# Editing an antibody against a Pseudoalteromonas regulatory protein

The target was a two-component system regulatory protein from Pseudoalteromonas tunicata, possibly just one domain of it.

Target: MIKINEVRYIAAIGNYSRIYFSTHSPMNYSSLQKIEQRFDATQFFRINRQQLVNLHYVTAIESWITGGFKITLTCGTELEVSRRQTNHFKQLLNL

Starting antibody Fv, numbered sequentially along each chain: VH: QVQLVQSGAEVKKPGSSVKVSCKASGGKSSKFILSWVRQAPGQGLEWMGGIKIILGTTNYAQKFQGRVTITADESSAYMELSSLRSEDTAVYYCATRDILNPPGGFDYWGQGTLVTVSS VL: DIQMTQSPSTLSASVGDRVTITCRASQNIQKGLAWYQQKPGKAPNLLIYKASSLKTGVPSRFSGSGSGTEFTLTISSLQPDDLATYYCQQSIVGITFGQGTKVEVK

Folding the sequences together gives this model.
């Protein structure tokens, strides 16, 4: 059972996923794509090919020189929004 | 160059509610992470909750869960505190940081709104 | 919740003294700590963010250090204008302020 409100982000590892909580990061045997289909798109956003982020934990958003974004989570973790996802992310931010 | 201007002081009776506003100028409020912080007379700072306006997400301190509601529109944020008690007498601040800046503390603070709860 | 404990609660020092204020977090907050100065009747004013980064316009006599669970704010040479209450604040899990340190001049 996954406590969705406690999930900070999810990363692909091969065909499996690692789910990051505040204190632990268990493996999940579902692929990132399968997990993405189960989670609410208004709360979780695919930032690149390998990572799905819980927007509730985003605390800073900075532009990269190369046109993507760097996001910082409340725990201090820094993640990258790929160029491919940039327009979708801008729409989310109403930019 | 963000300025936060809060609504005026209020005197309330126990059991009622108060809604304090915080108007932002000099930037779009949609980019703000905005928090409400209160300070009872002679006491320290106490975070009540906040809103990431651009993302539409709210977060509340456990102590205030169920009594506080934080909302925002295009230029303003609002904090409503219900079931007021004398212990809620405090200065209420809005404080903000632009989510598009690097992580940090709250750069901009409103002037504060005194809410007095007296029987 | 992460508890933030400041020490001392009140500090008396002479003009020119080096002043050190300590803030301890109940959990590892890495460098996710800010310091604020508050003068009576005024809103808090941000001094330091990310544990050691000085906000533009803050006098260089203020410095911050630390990481993890223990942090310090240092005023290298206390000035009369530094009479205030100082608060630390974490923002890693929710937001929590320390209880404050009141600095008085002897």
């Amino acid at each position: 059972m996954i406590k969705i409100n406690e999930v900070r982000y999810i990363a692909a590892i091969g065909n499996y996923s690692r789910i990051y909580f505040s204190t632990h990061s268990p493996m999940n045997y579902s692929s990132l794509q399968k997990i993405e289909q189960r989670f609410d798109a208004t709360q979780f956003f695919r930032i690149n090919r390998q990572q799905l982020v819980n927007l509730h934990y985003v605390t800073a958003i900075e532009s990269w020189i190369t046109g993507g974004f760097k996001i910082t989570l409340t725990c201090g973790t820094e993640l990258e929004v790929s160029r491919r996802q940039t327009n979708h992310f801008k729409q989310l931010l109403n930019l | 160059q963000v300025q936060l201007v809060q609504s005026g002081a209020e005197v309330k009776k126990p059991g009622s509610s108060v809604k304090v506003s915080c108007k932002a100028s000099g930037g779009k409020s949609s980019k703000f992470i905005l928090s409400w912080v209160r300070q009872a007379p002679g006491q320290g700072l106490e975070w009540m909750g906040g809103i990431k306006i651009i993302l539409g997400t709210t977060n509340y301190a456990q102590k205030f869960q169920g009594r506080v509601t934080i909302t925002a529109d295009e230029s303003s944020a609002y904090m409503e505190l219900s079931s007021l008690r004398s212990e809620d007498t405090a200065v209420y601040y809005c404080a903000t940081r632009d989510i598009l800046n690097p992580p940090g503390g709250f750069d901009y603070w409103g002037q504060g709104t005194l809410v007095t709860v007296s029987s | 919740d992460i508890q933030m404990t400041q020490s001392p609660s009140t500090l008396s020092a002479s003009v020119g003294d080096r002043v050190t204020i300590t803030c301890r977090a109940s959990q590892n907050i890495q460098k996710g700590l800010a310091w604020y100065q508050q003068k009576p009747g005024k809103a808090p004013n941000l001094l330091i963010y990310k544990a050691s980064s000085l906000k533009t316009g803050v006098p260089s006599r203020f410095s911050g250090s630390g990481s993890g669970t223990e942090f310090t704010l240092t005023i290298s040479s206390l000035q009369p204008d530094d009479l205030a209450t100082y608060y630390c604040q974490q923002s890693i899990v929710g937001i929590t302020f320390g209880q404050g340190t009141k600095v008085e001049v002897k």

Nothing was measured in a lab: every structure and outcome here was computed.

## Step 1: VH N59L, R97S and I99W

At the start, VH N59 rested against target H56, VH R97 hydrogen-bonded to target T59, and VH I99 touched target T59 and I61, pairing backbones with the latter.

The predicted interaction suffered. The variant could not be placed reliably. Losing arginine's hydrogen bonds or adding tryptophan's bulk may have hurt, but the substitutions came together.

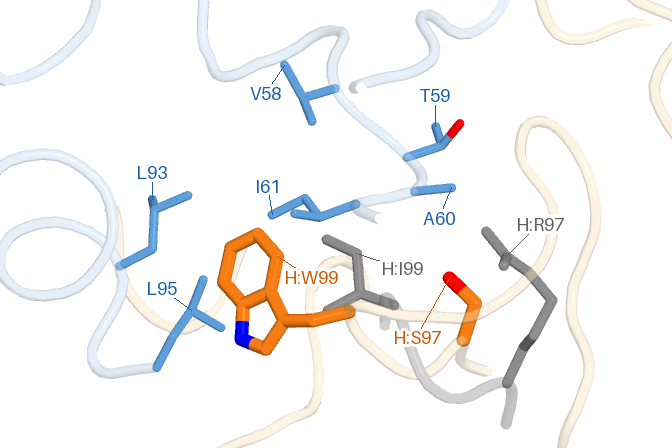
VH I99W and R97S near target T59 and I61, with old side chains gray, new ones orange and target residues blue. In every panel, a dashed line is a polar contact in that particular model; only those that persist from model to model count as bonds in the text.

## Step 2: VH K52I and T58A

In CDR-H2, VH K52 hydrogen-bonded to the backbone of target H56, which VH T58 only grazed.

Here, predicted binding got worse. No dependable complex emerged, so I couldn't tell whether one substitution or the pair was responsible.

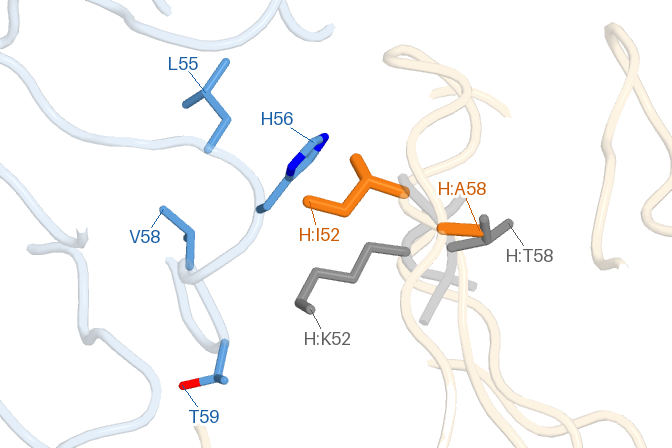
VH K52I and T58A near target H56.

## Step 3: VH I99Y and L100P, VL I92V

VH I99 and L100 both lay against target I61, while VL I92 met target C75.

In a word, the prediction was worse. The pose was uncertain. Proline restricts the backbone and might have disturbed the neighboring pairing with target I61, though it wasn't tested alone.

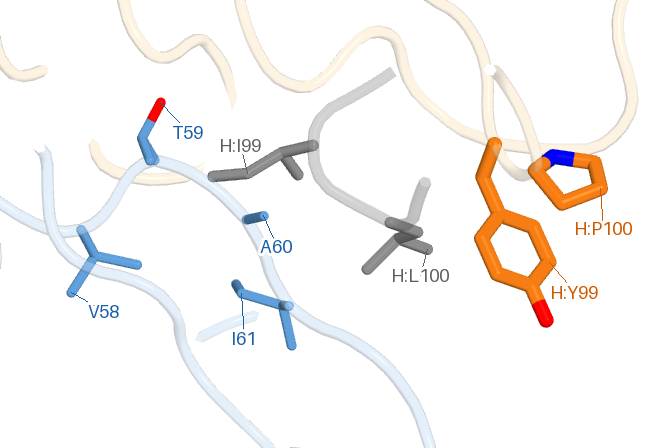
VH I99Y and L100P near target V58 to I61, overlaid on the earlier pose.

## Step 4: VH L55F

VH L55, in CDR-H2, sat against two helical leucines, the target's own L55 and L93.

Binding-wise, the variant was predicted to be greatly improved, and it became the current lead. Phenylalanine kept both contacts and added target V58, suggesting that its broad ring filled this hydrophobic patch better. Nearby, VH K31 gained hydrogen bonds to the backbone of target L93 and N94, and VH T57 replaced VH N59 against target H56.

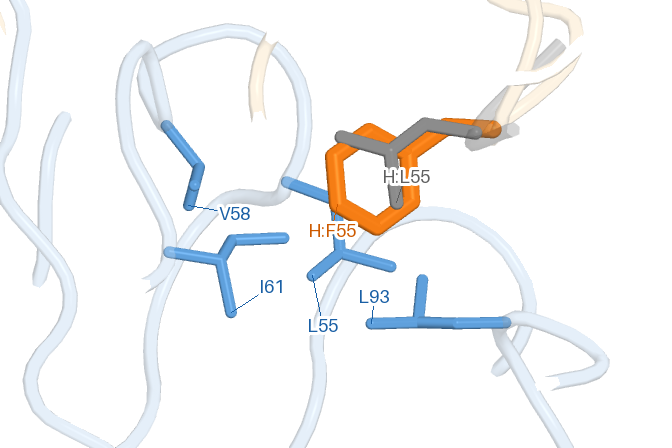
VH L55F beside target L55, V58 and L93.

## Step 5: VH K52I, VL I92F

VH K52 bonded to the backbone of target H56. VL I92, in CDR-L3, touched target C75 and hydrogen-bonded through its backbone to target R8.

The modelled interaction suffered badly, leaving no trustworthy pose. A ring may have crowded the CDR-L3 contact, but I couldn't separate the two effects.

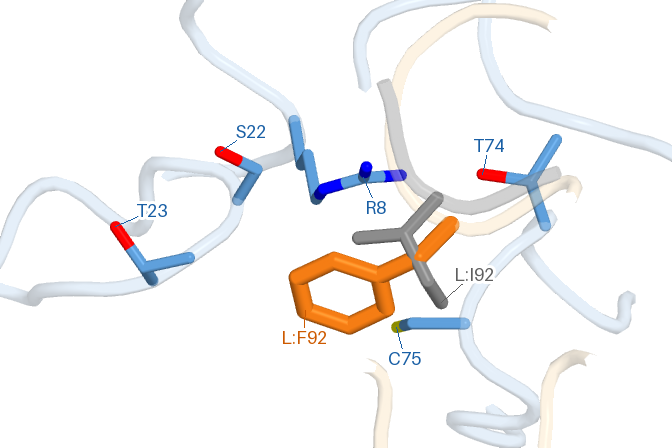
VL I92F near target R8 and C75, overlaid on the earlier pose.

## Step 6: VH F55M and N101A

VH F55 covered target L55, V58 and L93, while VH N101 just brushed target A60.

This time, predicted binding got much worse. The antibody had no convincing placement. I'd suspect that flexible methionine replaced the ring poorly, without excluding a role for the alanine.

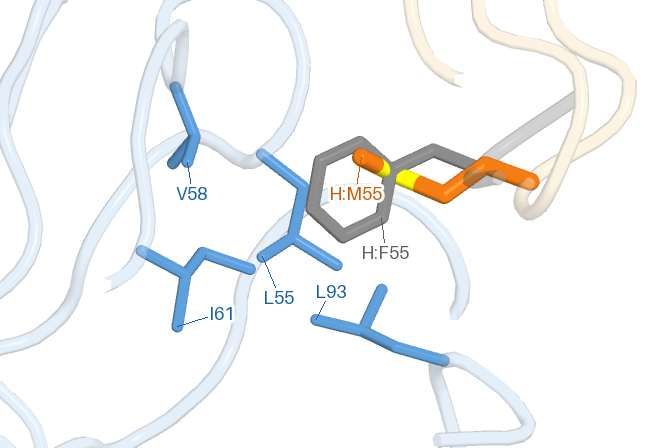
VH F55M beside target L55, V58 and L93.

## Step 7: VH T57L, L100F and P102K

VH T57 touched target H56. In CDR-H3, VH L100 met target I61 and VH P102 met target E62.

I'd sum up the prediction as better, and all three substitutions entered the current lead. VH L57 reached target L55 as well as H56, VH F100 bridged target I61 and L93, and VH F55 added target L92. VH K102 merely skimmed target A60, while VH K31's hydrogen bonds and VH I99's contact with target V58 disappeared. Broader hydrophobic coverage plausibly outweighed those losses, though no single substitution could be credited.

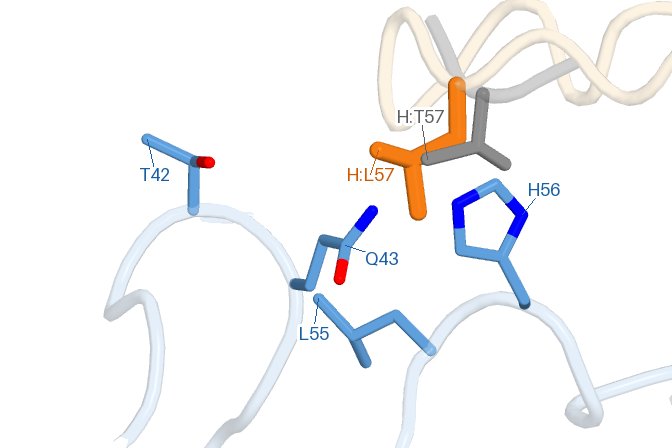
VH T57L beside target L55 and H56.

## Step 8: VH K28T, L57V and I99L

VH K28 had no consistent partner, and VH L57 touched target L55 and H56. VH I99 lay along target A60 and I61.

For binding, the variant was predicted to be severely impaired. VH T28 made no lasting contact, VH V57 lost target L55, and VL I92 lost a backbone hydrogen bond to target T74. VH L99 kept the backbone pairing and touched target V58, T59 and I61. Valine's shorter reach may have contributed, but these contacts didn't fully explain so large a drop.

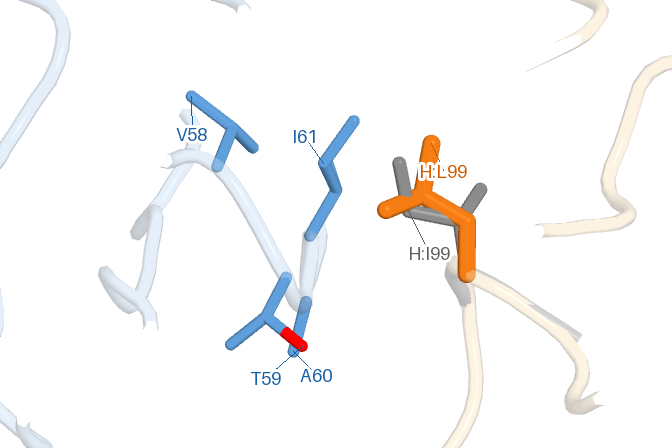
VH I99L along target V58 to I61.

## Step 9: VH I54S, VL V93I

VH I54 leaned on target L93, and VL V93 hardly reached target S22.

The computed interaction suffered heavily, with no reliable pose. Small, polar serine would cover a leucine poorly, making it my likelier but unproven suspect.

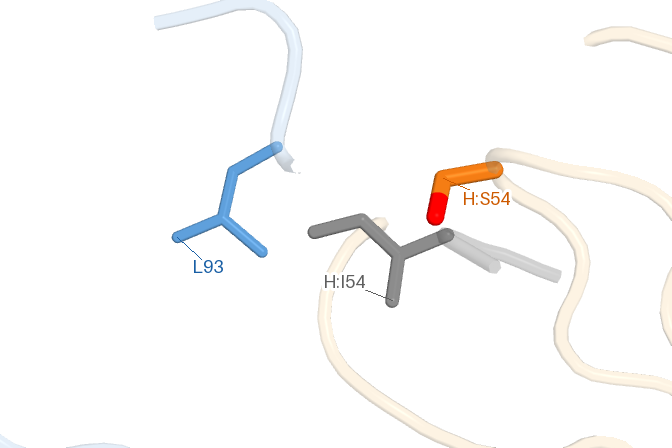
VH I54S near target L93, overlaid on the earlier pose.

## Step 10: VH F55I and N101Y, VL Q30S

VH F55 now spanned target L55, V58, L92 and L93. VH N101 grazed target A60, and VL Q30 grazed target R8, S22 and C75.

With these substitutions, predicted binding got far worse. The complex was too uncertain to read. Losing the ring seemed the likeliest cause, since the other two positions had contributed little contact.

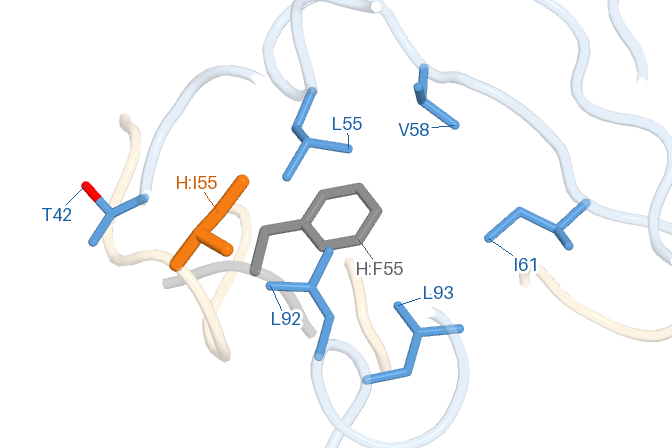
VH F55I beside target L55, V58, L92 and L93.

## Step 11: VH F55V

This step changed only VH F55, the ring on that same hydrophobic patch.

My verdict on the prediction: much worse. No credible pose remained, and here the loss belonged to one substitution. Valine is hydrophobic too, but was presumably too short to span the patch.

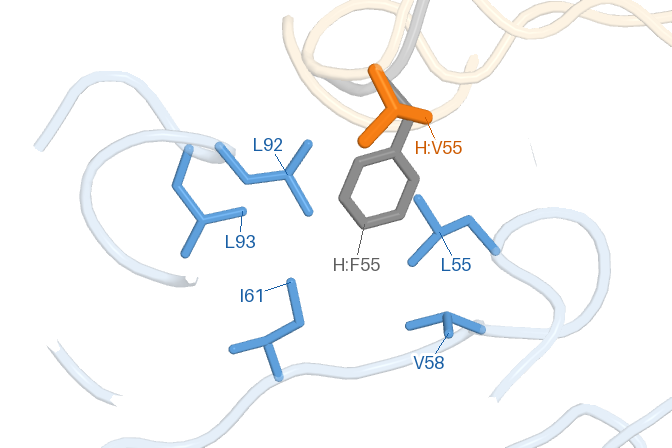
VH F55V near target L55, V58, L92 and L93, overlaid on the earlier pose.

## Step 12: VH I54V

VH I54 rested on target L93.

In binding terms, the variant was predicted to be essentially unchanged, so the current lead stood. Valine still touched target L93, and VH P103 picked up target T59. Isoleucine's extra carbon was apparently dispensable.

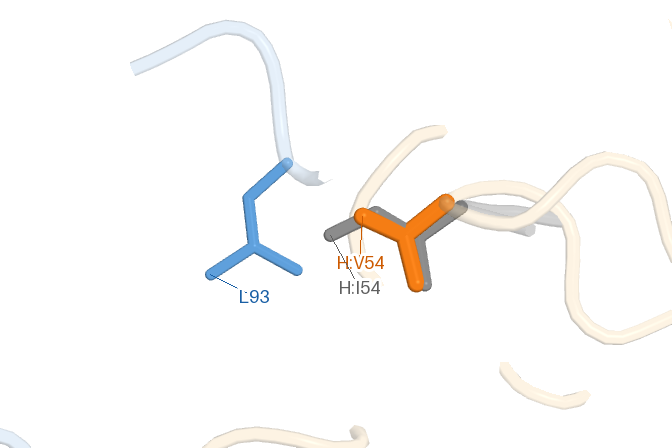
VH I54V beside target L93.

## Step 13: VL V93Y

VL V93 lay just within reach of target S22.

The predicted interaction was largely unaffected, and the substitution wasn't kept. Tyrosine settled against target Y57, and VH P103 again met target T59. Extra contact at this apparent edge of the interface seemed to count for little.

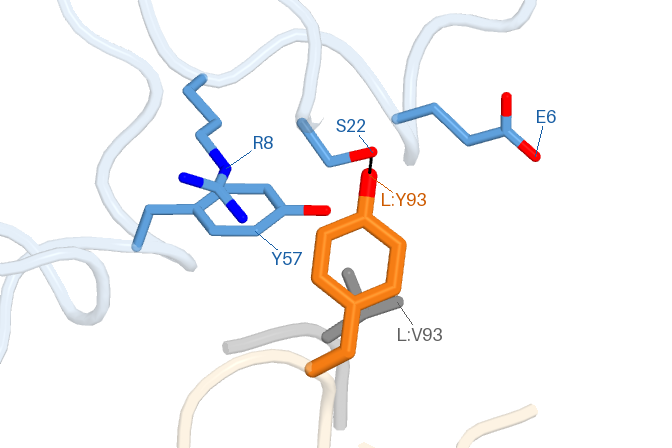
VL V93Y near target S22 and Y57.

## Step 14: VH N59Q

VH N59 by now only skimmed target H56.

As for predicted binding, it stayed about where it was, and asparagine remained. Glutamine touched target H56 just as lightly, and VH P103 once more reached target T59. A longer amide evidently found nothing more to grip.

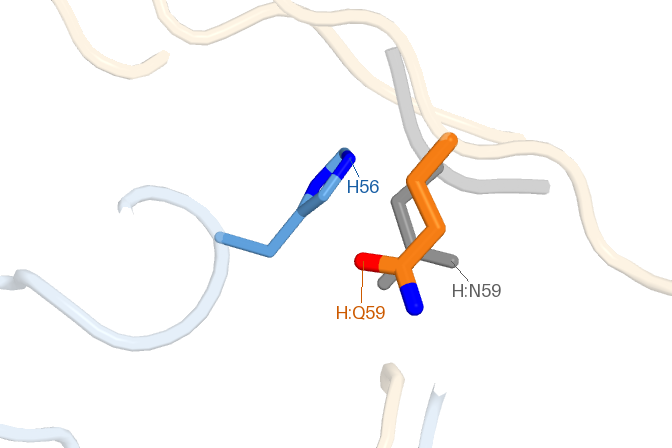
VH N59Q near target H56.

## Step 15: VL N28Y and I92L

VL N28 brushed target T23. VL I92 touched target C75 and hydrogen-bonded through its backbone to target T74.

I'd call the prediction neutral, and neither substitution was kept. VL Y28 found no regular partner, VL L92 preserved both interactions, and the VH P103 contact with target T59 recurred. Leucine probably served as a similarly sized stand-in.

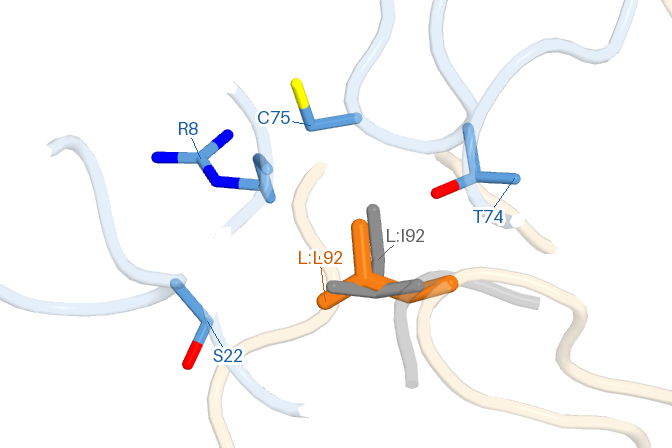
VL I92L beside target T74 and C75.

## Step 16: VH K52I, VL V93D

VH K52 lay against target H56 and bonded to its backbone, while VL V93 grazed target S22.

Binding-wise, the variant was predicted to be improved, and both substitutions were kept. VH I52 still touched target H56, which now took a hydrogen bond from VH T58's backbone. VL D93 lightly touched target R8 and Y57, and VL I92 gained a backbone bond to target R8.

Aspartate's charge may have complemented that arginine, though neither substitution was isolated. VH K52I had also appeared in steps 2 and 5, so its effect seemed to depend on the surrounding sequence.

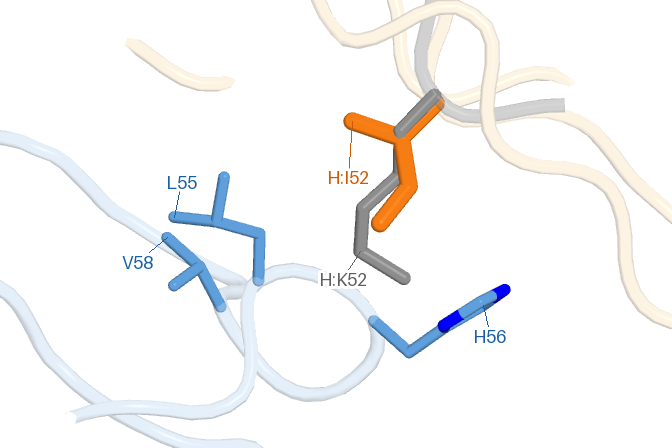
VH K52I beside target L55, H56 and V58.

## What this target wants from a binder

The best design came from step 16, carrying VH K52I, L55F, T57L, L100F and P102K with VL V93D. Its predicted binding far exceeded the starting antibody's.

Final design: VH: QVQLVQSGAEVKKPGSSVKVSCKASGGKSSKFILSWVRQAPGQGLEWMGGIIIIFGLTNYAQKFQGRVTITADESSAYMELSSLRSEDTAVYYCATRDIFNKPGGFDYWGQGTLVTVSS VL: DIQMTQSPSTLSASVGDRVTITCRASQNIQKGLAWYQQKPGKAPNLLIYKASSLKTGVPSRFSGSGSGTEFTLTISSLQPDDLATYYCQQSIDGITFGQGTKVEVK

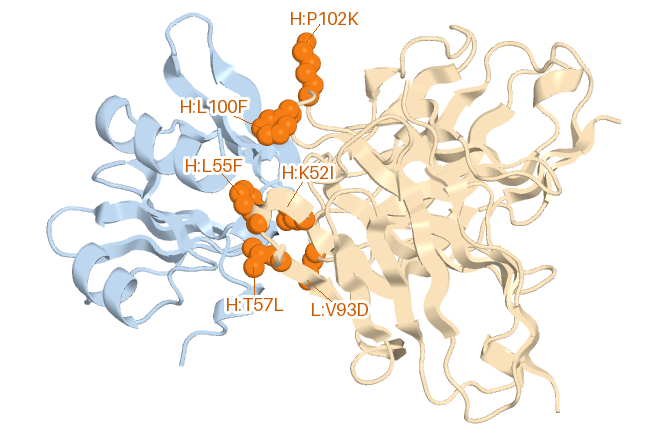
The final complex, with the target pale blue, the binder pale orange and side chains that differ from the start as orange spheres.

Above all, the predictions favored covering target L55, V58, L92 and L93 with phenylalanine at VH 55. Around it, they favored isoleucine or valine at VH 54 and, as part of a joint change, leucine at VH 57 and phenylalanine at VH 100.

The favored design also held the target's T59 to I61 strand, through VH R97's hydrogen bond and VH I99's backbone pairing. It held target H56 with VH I52, L57 and the backbone of VH T58. VL 92 bonded to the target through its backbone and accepted isoleucine or leucine, while VH 59 and VL 93 allowed some variation.

The predictions argued against giving up the ring at VH 55. More tentatively, because these came in combinations, they disfavored replacing VH R97 or I99, shortening VH L57, and placing serine at VH 54, proline at VH 100 or phenylalanine at VL 92.